Biochemist: The target is a DUF7344 domain-containing protein from Haloarchaeobius.

Target sequence: MPRDRSDARADDAGGETTAAGLADDQLYRGLAATERRRVLYALLTVGPATAQQLATVLAGWQAGDSGRLVTAEQREELLTELVHVHLPLLDETGLVVRERPSSDIEIGPLDPRVRQLVRDSIAAEAAEE

Starting minibinder: SIRELIEEGLRRVRATKDPEKRFLLAGEVGYELAYLARDDPEAWEAVRRAFSEEFSRMIREGQ

In silico complex, binder last:
């Protein structure tokens, strides 16, 4: 008696996980900073965006956080960190894609459960404010 | 007044039909108003509260 869909999906590593994203340590490297989770959420919400658009959105979002002042210097610092730290890490981990360094940043190919994890993480952060 | 600017900014955000553009605009307006209010703690708190609520609403509606 053949196993129906289980055998056809054995290359999914045969576990309860439906996609390699949740079992991938690289995912959790990408998710280990609030800024990166917010970048992913923004891309899931708005689609392709430039680094400057992401920095402005994150700066405005941080203005809603308790206890955080937003200045022009802090927006520039956020943009610098985004360009030099966060986007390269997100690109390296496969969570975002860009065709060229100057191209719009797009959300990478993510398992639906990974997409939901990002959304749930952000919803949990909003509830703690 | 900063209250009038906050109300005007929220009106612009809520009038934006495209959820993608609305989220981007909320970030831009929130940043602009927080910058304008940066030296006035009461004004800053009003901006912070208003845009905290707006982002929470958008996050809830996008879930």
């Amino acid at each position: 008696m053949p196993r129906d869909r289980s055998d056809a999906r054995a290359d999914d590593a045969g576990g309860e996980t439906t996609a390699a994203g949740l079992a991938d340590d690289q995912l959790y490297r990408g998710l280990a900073a609030t800024e990166r989770r917010r970048v992913l959420y923004a891309l899931l919400t708005v689609g392709p965006a430039t680094a400057q658009q992401l920095a402005t959105v994150l700066a405005g979002w941080q203005a809603g956080d308790s206890g955080r002042l937003v200045t022009a210097e802090q927006r520039e610092e956020l943009l610098t960190e985004l360009v030099h730290v966060h986007l390269p890490l997100l690109d390296e981990t496969g969570l975002v894609v860009r065709e060229r360094p100057s191209s719009d940043i797009e959300i990478g190919p993510l398992d639906p459960r990974v997409r939901q994890l990002v959304r749930d993480s952000i919803a949990a952060e909003a509830a703690e404010e | 007044s900063i209250r009038e600017l906050i109300e005007e900014g929220l009106r612009r955000v809520r009038a934006t039909k495209d959820p993608e553009k609305r989220f981007l605009l909320a970030g831009e307006v929130g940043y602009e108003l927080a910058y304008l209010a940066r030296d006035d703690p009461e004004a800053w708190e009003a901006v912070r509260r208003a845009f905290s609520e707006e982002f929470s609403r958008m996050i809830r509606e996008g879930q």

Structural biologist: Every structure and binding effect discussed here is computed, and none is measured.

Biochemist: What happens with G27F and Y31V in the binder?

Structural biologist: The pair is predicted to be severely damaging, with no reliable pose. In the binder's second helix, G27 lies close to target T56, V57 and G60, while Y31 rests on target A59, V70 and R75. Phenylalanine may crowd the first site, and valine may fall short of the second. The starting design remains the template.

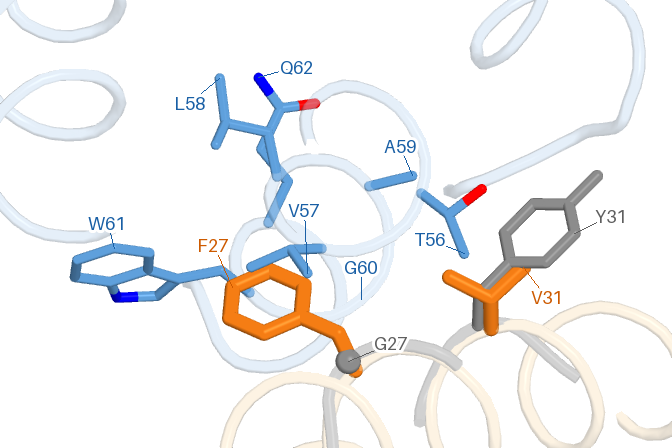
G27F and Y31V overlaid on the earlier pose near target T56, V57, A59 and G60, with old side chains gray, new ones orange and target residues blue. These views use one predicted model apiece and draw its polar contacts as dashes; only those that persist from model to model count as bonds in the text.

Biochemist: What about Y35D, F51I and S52G?

Structural biologist: The predicted effect is strongly positive, and this mutant becomes the template. In the third helix, I51 packs against target G64, where phenylalanine had no lasting contact. Yet G52 gives up serine's hydrogen bond to target E129, and D35 loses tyrosine's contacts with target T71 and A72, although binder Y31 picks up A72. The contacts don't readily explain so large a gain.

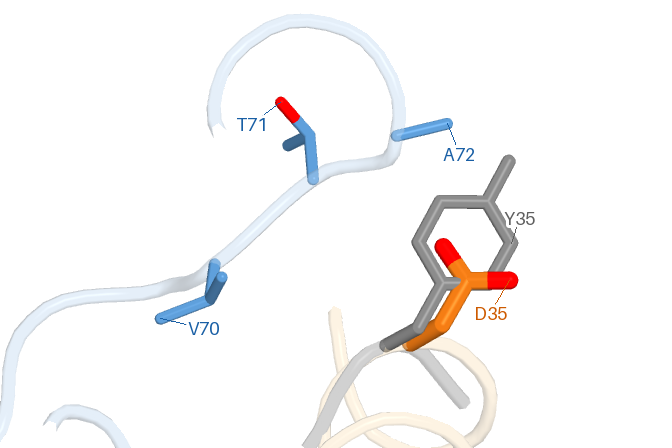
Y35D beside target V70, T71 and A72.

Biochemist: And Y31Q, W44E and I59Y?

Structural biologist: They are predicted to be very damaging, leaving the pose uncertain. Binder Y31 and W44 cover the target's surface around V70 and L69, respectively, and binder I59 sits among target Y41, W61, I122, A123 and A126. Polar replacements probably sacrifice the packing of both rings, and tyrosine may be too large at 59. The template stays.

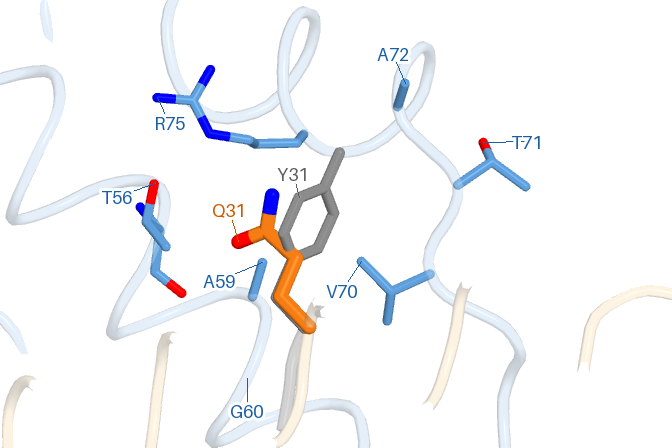
Y31Q overlaid on the earlier pose near target T56, A59, V70 and R75.

Biochemist: How do G30M and I51T fare?

Structural biologist: The predicted effect is strongly negative, so neither is kept. Binder G30 skims target G60 and A63, and methionine adds bulk while only brushing G60. Threonine, smaller and more polar than isoleucine, loosens the contact with target G64, which may also contribute.

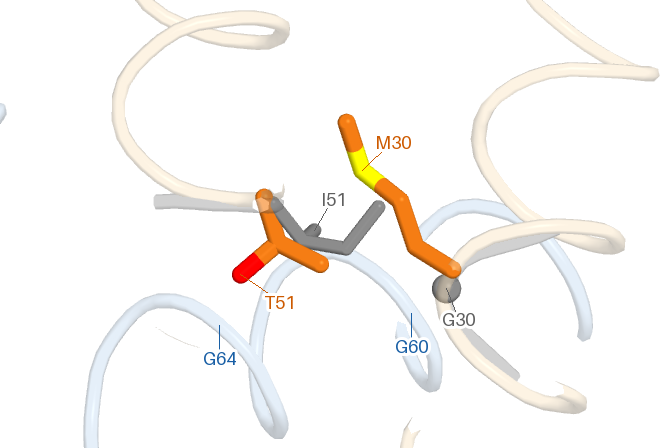
I51T and G30M near target G60 and G64.

Biochemist: Suppose the edits are A34D, R48W and F55Y?

Structural biologist: That mutant is predicted to be highly damaging and is set aside. Binder residue 48 moves from target G64 to G60, Y55 adds target V57 to its contacts, and D34 only grazes target V70 and A72. The whole binder shifts: E28 leaves target T56, and Y31 leaves target V70 and A72. New contacts form elsewhere but apparently don't compensate.

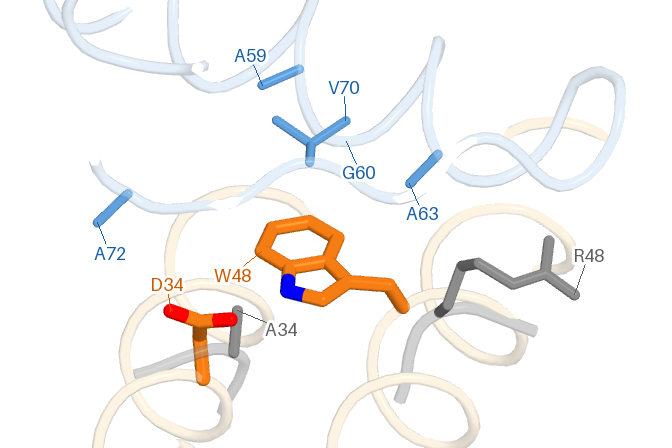
R48W and A34D near target G60, A63, V70 and A72, with the old binder overlaid on the new pose.

Biochemist: What do E20R and R38Y do?

Structural biologist: They are predicted to be highly advantageous, and both enter the template. At one end of the second helix, arginine keeps glutamate's packing on target V46 and donates a hydrogen bond to its backbone, which a carboxylate cannot do. At the other, Y38 rests on target T71, which arginine hardly reached. Binder A34 and D35 also settle against target V70 and A72. The helix may be better anchored at both ends.

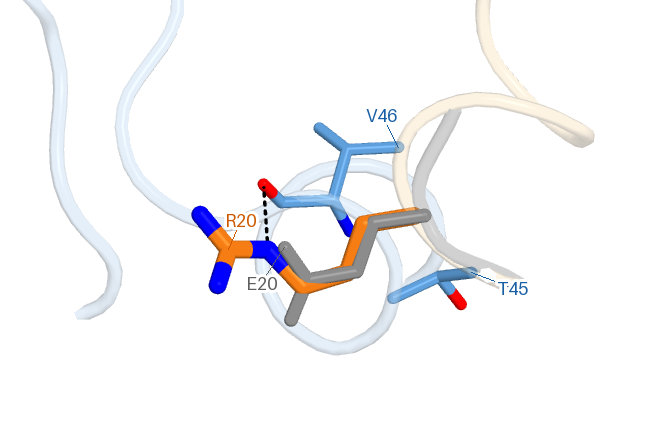
E20R beside target T45 and V46.

Biochemist: How about W44R, S56A and G62A?

Structural biologist: The predicted effect is plainly positive, and all three join the template. The contacts don't show why: R44 loses tryptophan's packing on target G67 and L69, A56 just brushes target A126 and E129, and A62 grazes target Y41. Alanine favors helices more than serine or glycine does, so the third helix may be steadier.

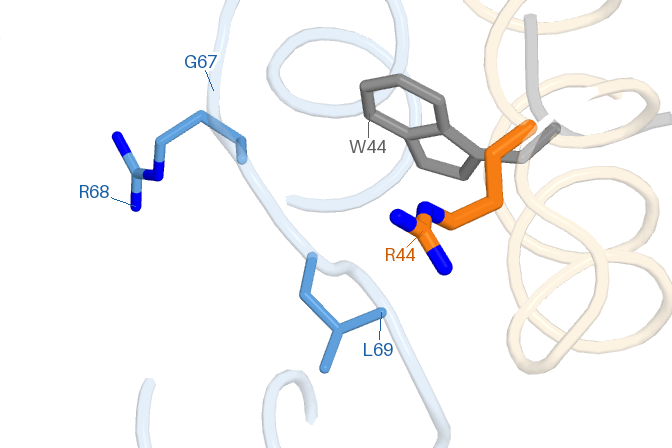
W44R near target G67, R68 and L69.

Biochemist: And G30Y with Q63L?

Structural biologist: This pair is predicted to be severely damaging and is not kept. No dependable pose emerges. Tyrosine probably cannot fit where binder G30 faces target G60 and A63. The binder's terminal Q63 lies against target A123, and leucine's effect there can't be separated out.

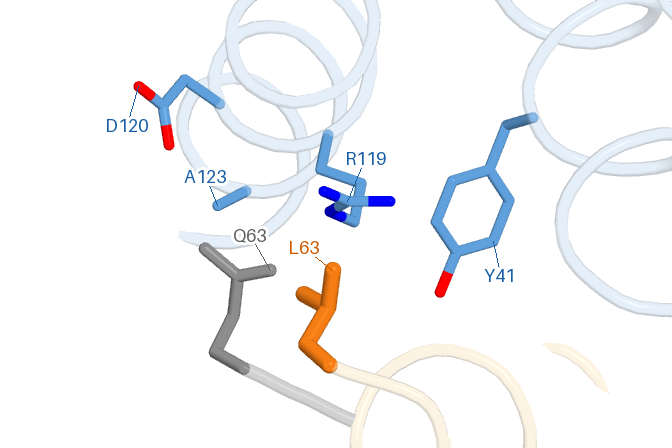
Q63L near target Y41, R119, D120 and A123.

Biochemist: What comes of L24F, A56N and Q63V?

Structural biologist: The predicted effect is plainly negative, so the template holds. F24 keeps leucine's contact with target V46 and adds Q53 and V57, while N56 packs on target A126. The shorter V63 nearly lets go of target A123. That loss, or asparagine's poor helix propensity, might outweigh the added packing.

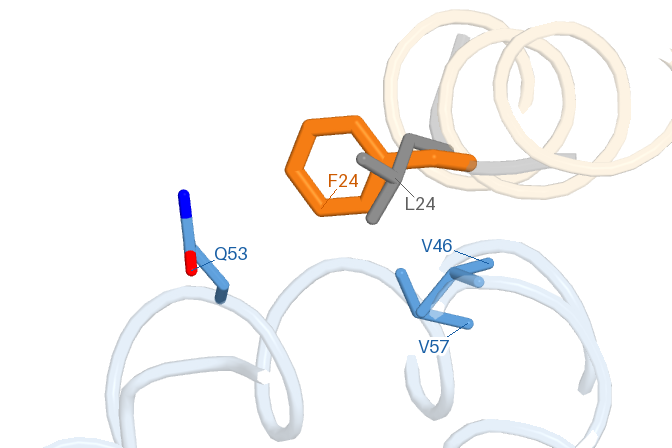
L24F beside target V46, Q53 and V57.

Biochemist: What about R20F, L24I and I59N?

Structural biologist: Together they are predicted to be very damaging, with no trustworthy pose, and are dropped. Binder R20 and L24 both lean on target V46, and both change shape. Asparagine at 59 would put a polar amide in the hydrophobic patch around target W61 and I122, a plausible further cost.

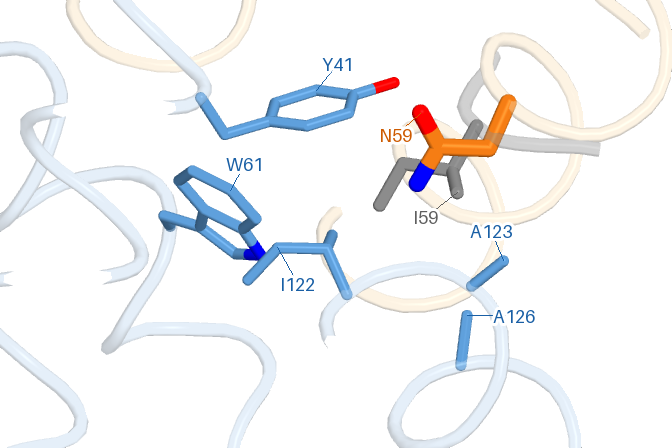
I59N overlaid on the earlier pose among target Y41, W61, I122, A123 and A126.

Biochemist: And G30A, D35E and G52S?

Structural biologist: They are predicted to be tolerated, with essentially no change, so the template stays. Alanine's methyl group fits against target G60. In the template, D35 now packs on target T71 and A72 and hydrogen-bonds to the A72 backbone; glutamate keeps the bond but not the packing. S52 regains target G64 and the hydrogen bond to E129, while binder F55 loses target G60 and I59 loses target W61. Gains and losses seem to cancel.

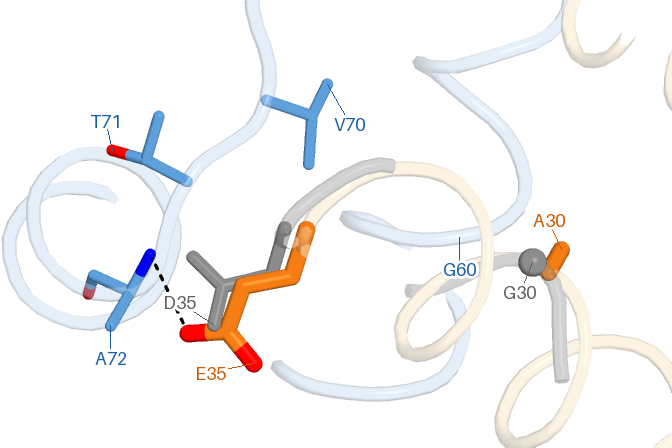
D35E and G30A near target G60, V70, T71 and A72.

Biochemist: How do F23L, L24H and R48M turn out?

Structural biologist: The predicted effect is strongly negative, the pose is unresolved, and none carries forward. Binder F23 nestles among target Y41, A42, T45, V46, V57 and W61, a pocket leucine would fill less fully. Histidine also brings polarity next to target V46, and methionine removes the positive charge beside target G64 and D65.

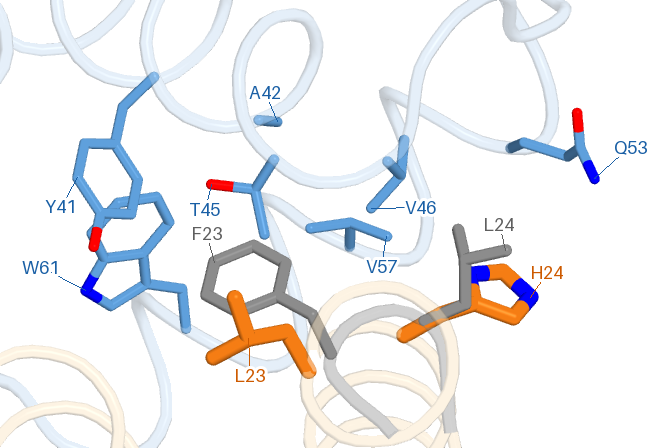
F23L and L24H overlaid on the earlier pose near target Y41, V46, V57 and W61.

Biochemist: What if G30Y comes with Q63Y?

Structural biologist: It is predicted to be severely damaging, again without a credible pose, and the template stands. Residue 63, next to target A123, differs between the two G30Y mutants, yet the outcome is the same. That suggests crowding at target G60, though G30Y never appears alone.

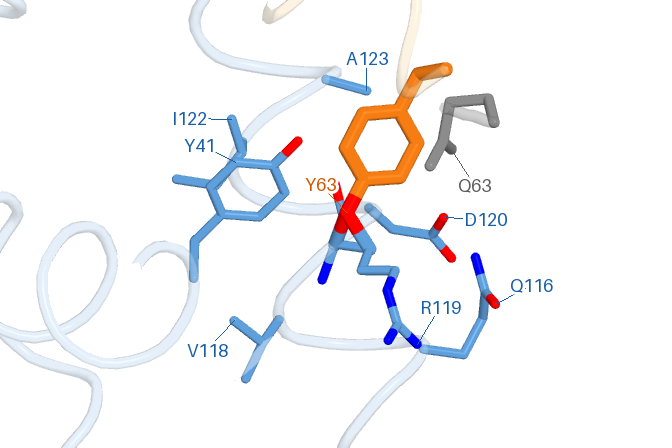
Q63Y near target Y41, R119, I122 and A123.

Biochemist: And F23S with G52S?

Structural biologist: The predicted effect is sharply negative, with no convincing pose, so both are discarded. G52S, beside target G64, was part of a tolerated mutant, making F23S the likelier cause. A small, polar serine would leave the pocket around target V57 and W61 largely empty.

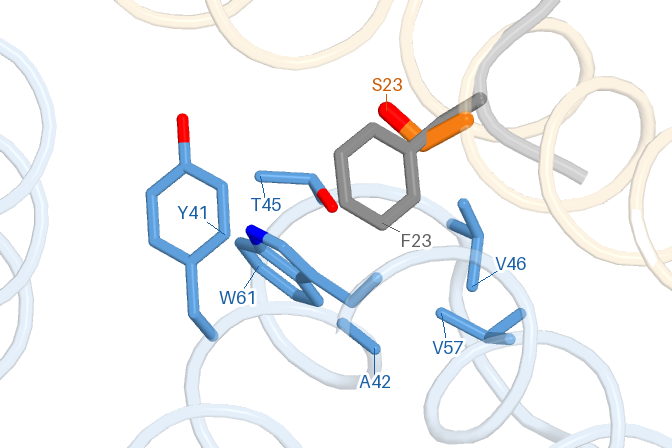
F23S among target Y41, A42, T45, V46, V57 and W61.

Biochemist: What do F23L, R48K and I59W give?

Structural biologist: This mutant is predicted to be highly damaging and isn't retained. L23 stays in the pocket but no longer reaches target W61. K48 trades target G64 and D65 for G67, and W59 loses target A123. Binder Y31 also slips from target T56 and A72 toward V70. Keeping each residue's general character apparently doesn't preserve the fit.

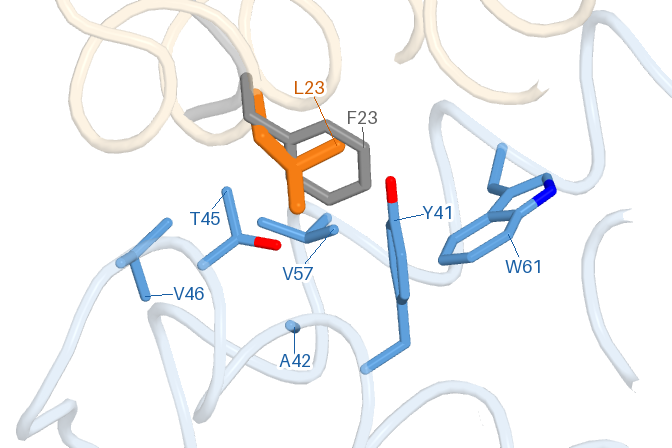
F23L among target Y41, A42, T45, V46, V57 and W61.

Biochemist: How about R20N, F23I and G30N?

Structural biologist: The predicted effect is strongly negative, no pose is reliable, and the template is unchanged. Asparagine at 20 has less reach toward target V46, isoleucine lacks the flat ring that fills the pocket at 23, and asparagine at 30 may crowd target G60. Any of these could be responsible.

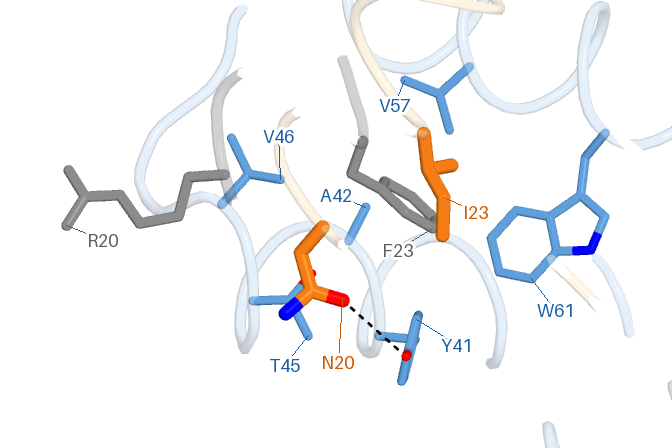
F23I and R20N overlaid with the surrounding target residues Y41, T45, V46, V57 and W61.

Biochemist: And P19M, R20M and D35A?

Structural biologist: They are predicted to be very damaging and are left out. M19 only brushes target T45 and V46, while M20 packs on target V46 and A49. Alanine at 35 loses target T71 and the hydrogen bond to A72. Binder F23 also loses target A42 and W61, and L24 slides from target V46 to Q53 and V57, suggesting a less well seated helix.

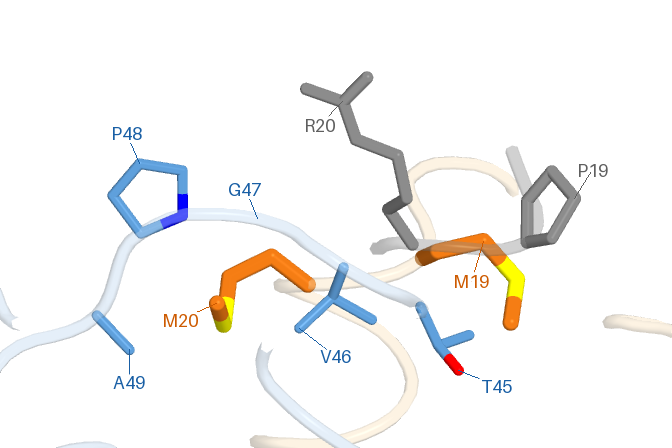
R20M and P19M near target T45, V46 and A49.

Biochemist: Which design is best overall?

Structural biologist: The template carrying E20R, Y35D, R38Y, W44R, F51I, S52G, S56A and G62A. It is predicted to bind far better than the start, and its modelled interface is confident.

Final sequence: SIRELIEEGLRRVRATKDPRKRFLLAGEVGYELADLAYDDPEAREAVRRAIGEEFARMIREAQ

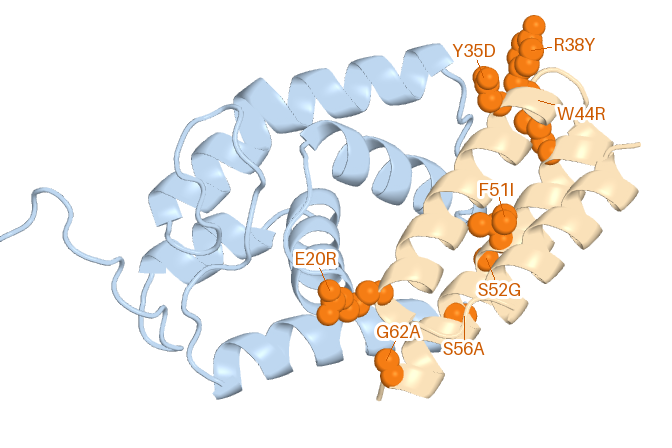
The final complex, with the target pale blue, the binder pale orange and side chains that differ from the start as orange spheres.

Biochemist: What does this target want from a binder?

Structural biologist: The predictions favor a hydrophobic core around target W61: binder F23 in the pocket extending to target Y41, V46 and V57, F55 over target G60, and I59 against target I122. Along the second helix, they favor R20 and L24 at target V46, Y31 across target T56, A59 and R75, and an acidic residue at 35 with Y38 by target T71 and A72. Binder I51 and R48 cover target G64, and binder R60 forms a salt bridge with target E129.

They favor glycine at 27 and glycine or alanine at 30, where the helices appear to approach closely. They disfavor bulk there, smaller residues at 23 and 31, and polar or oversized ones at 59. Since edits always come in groups, these single-position preferences are inferences.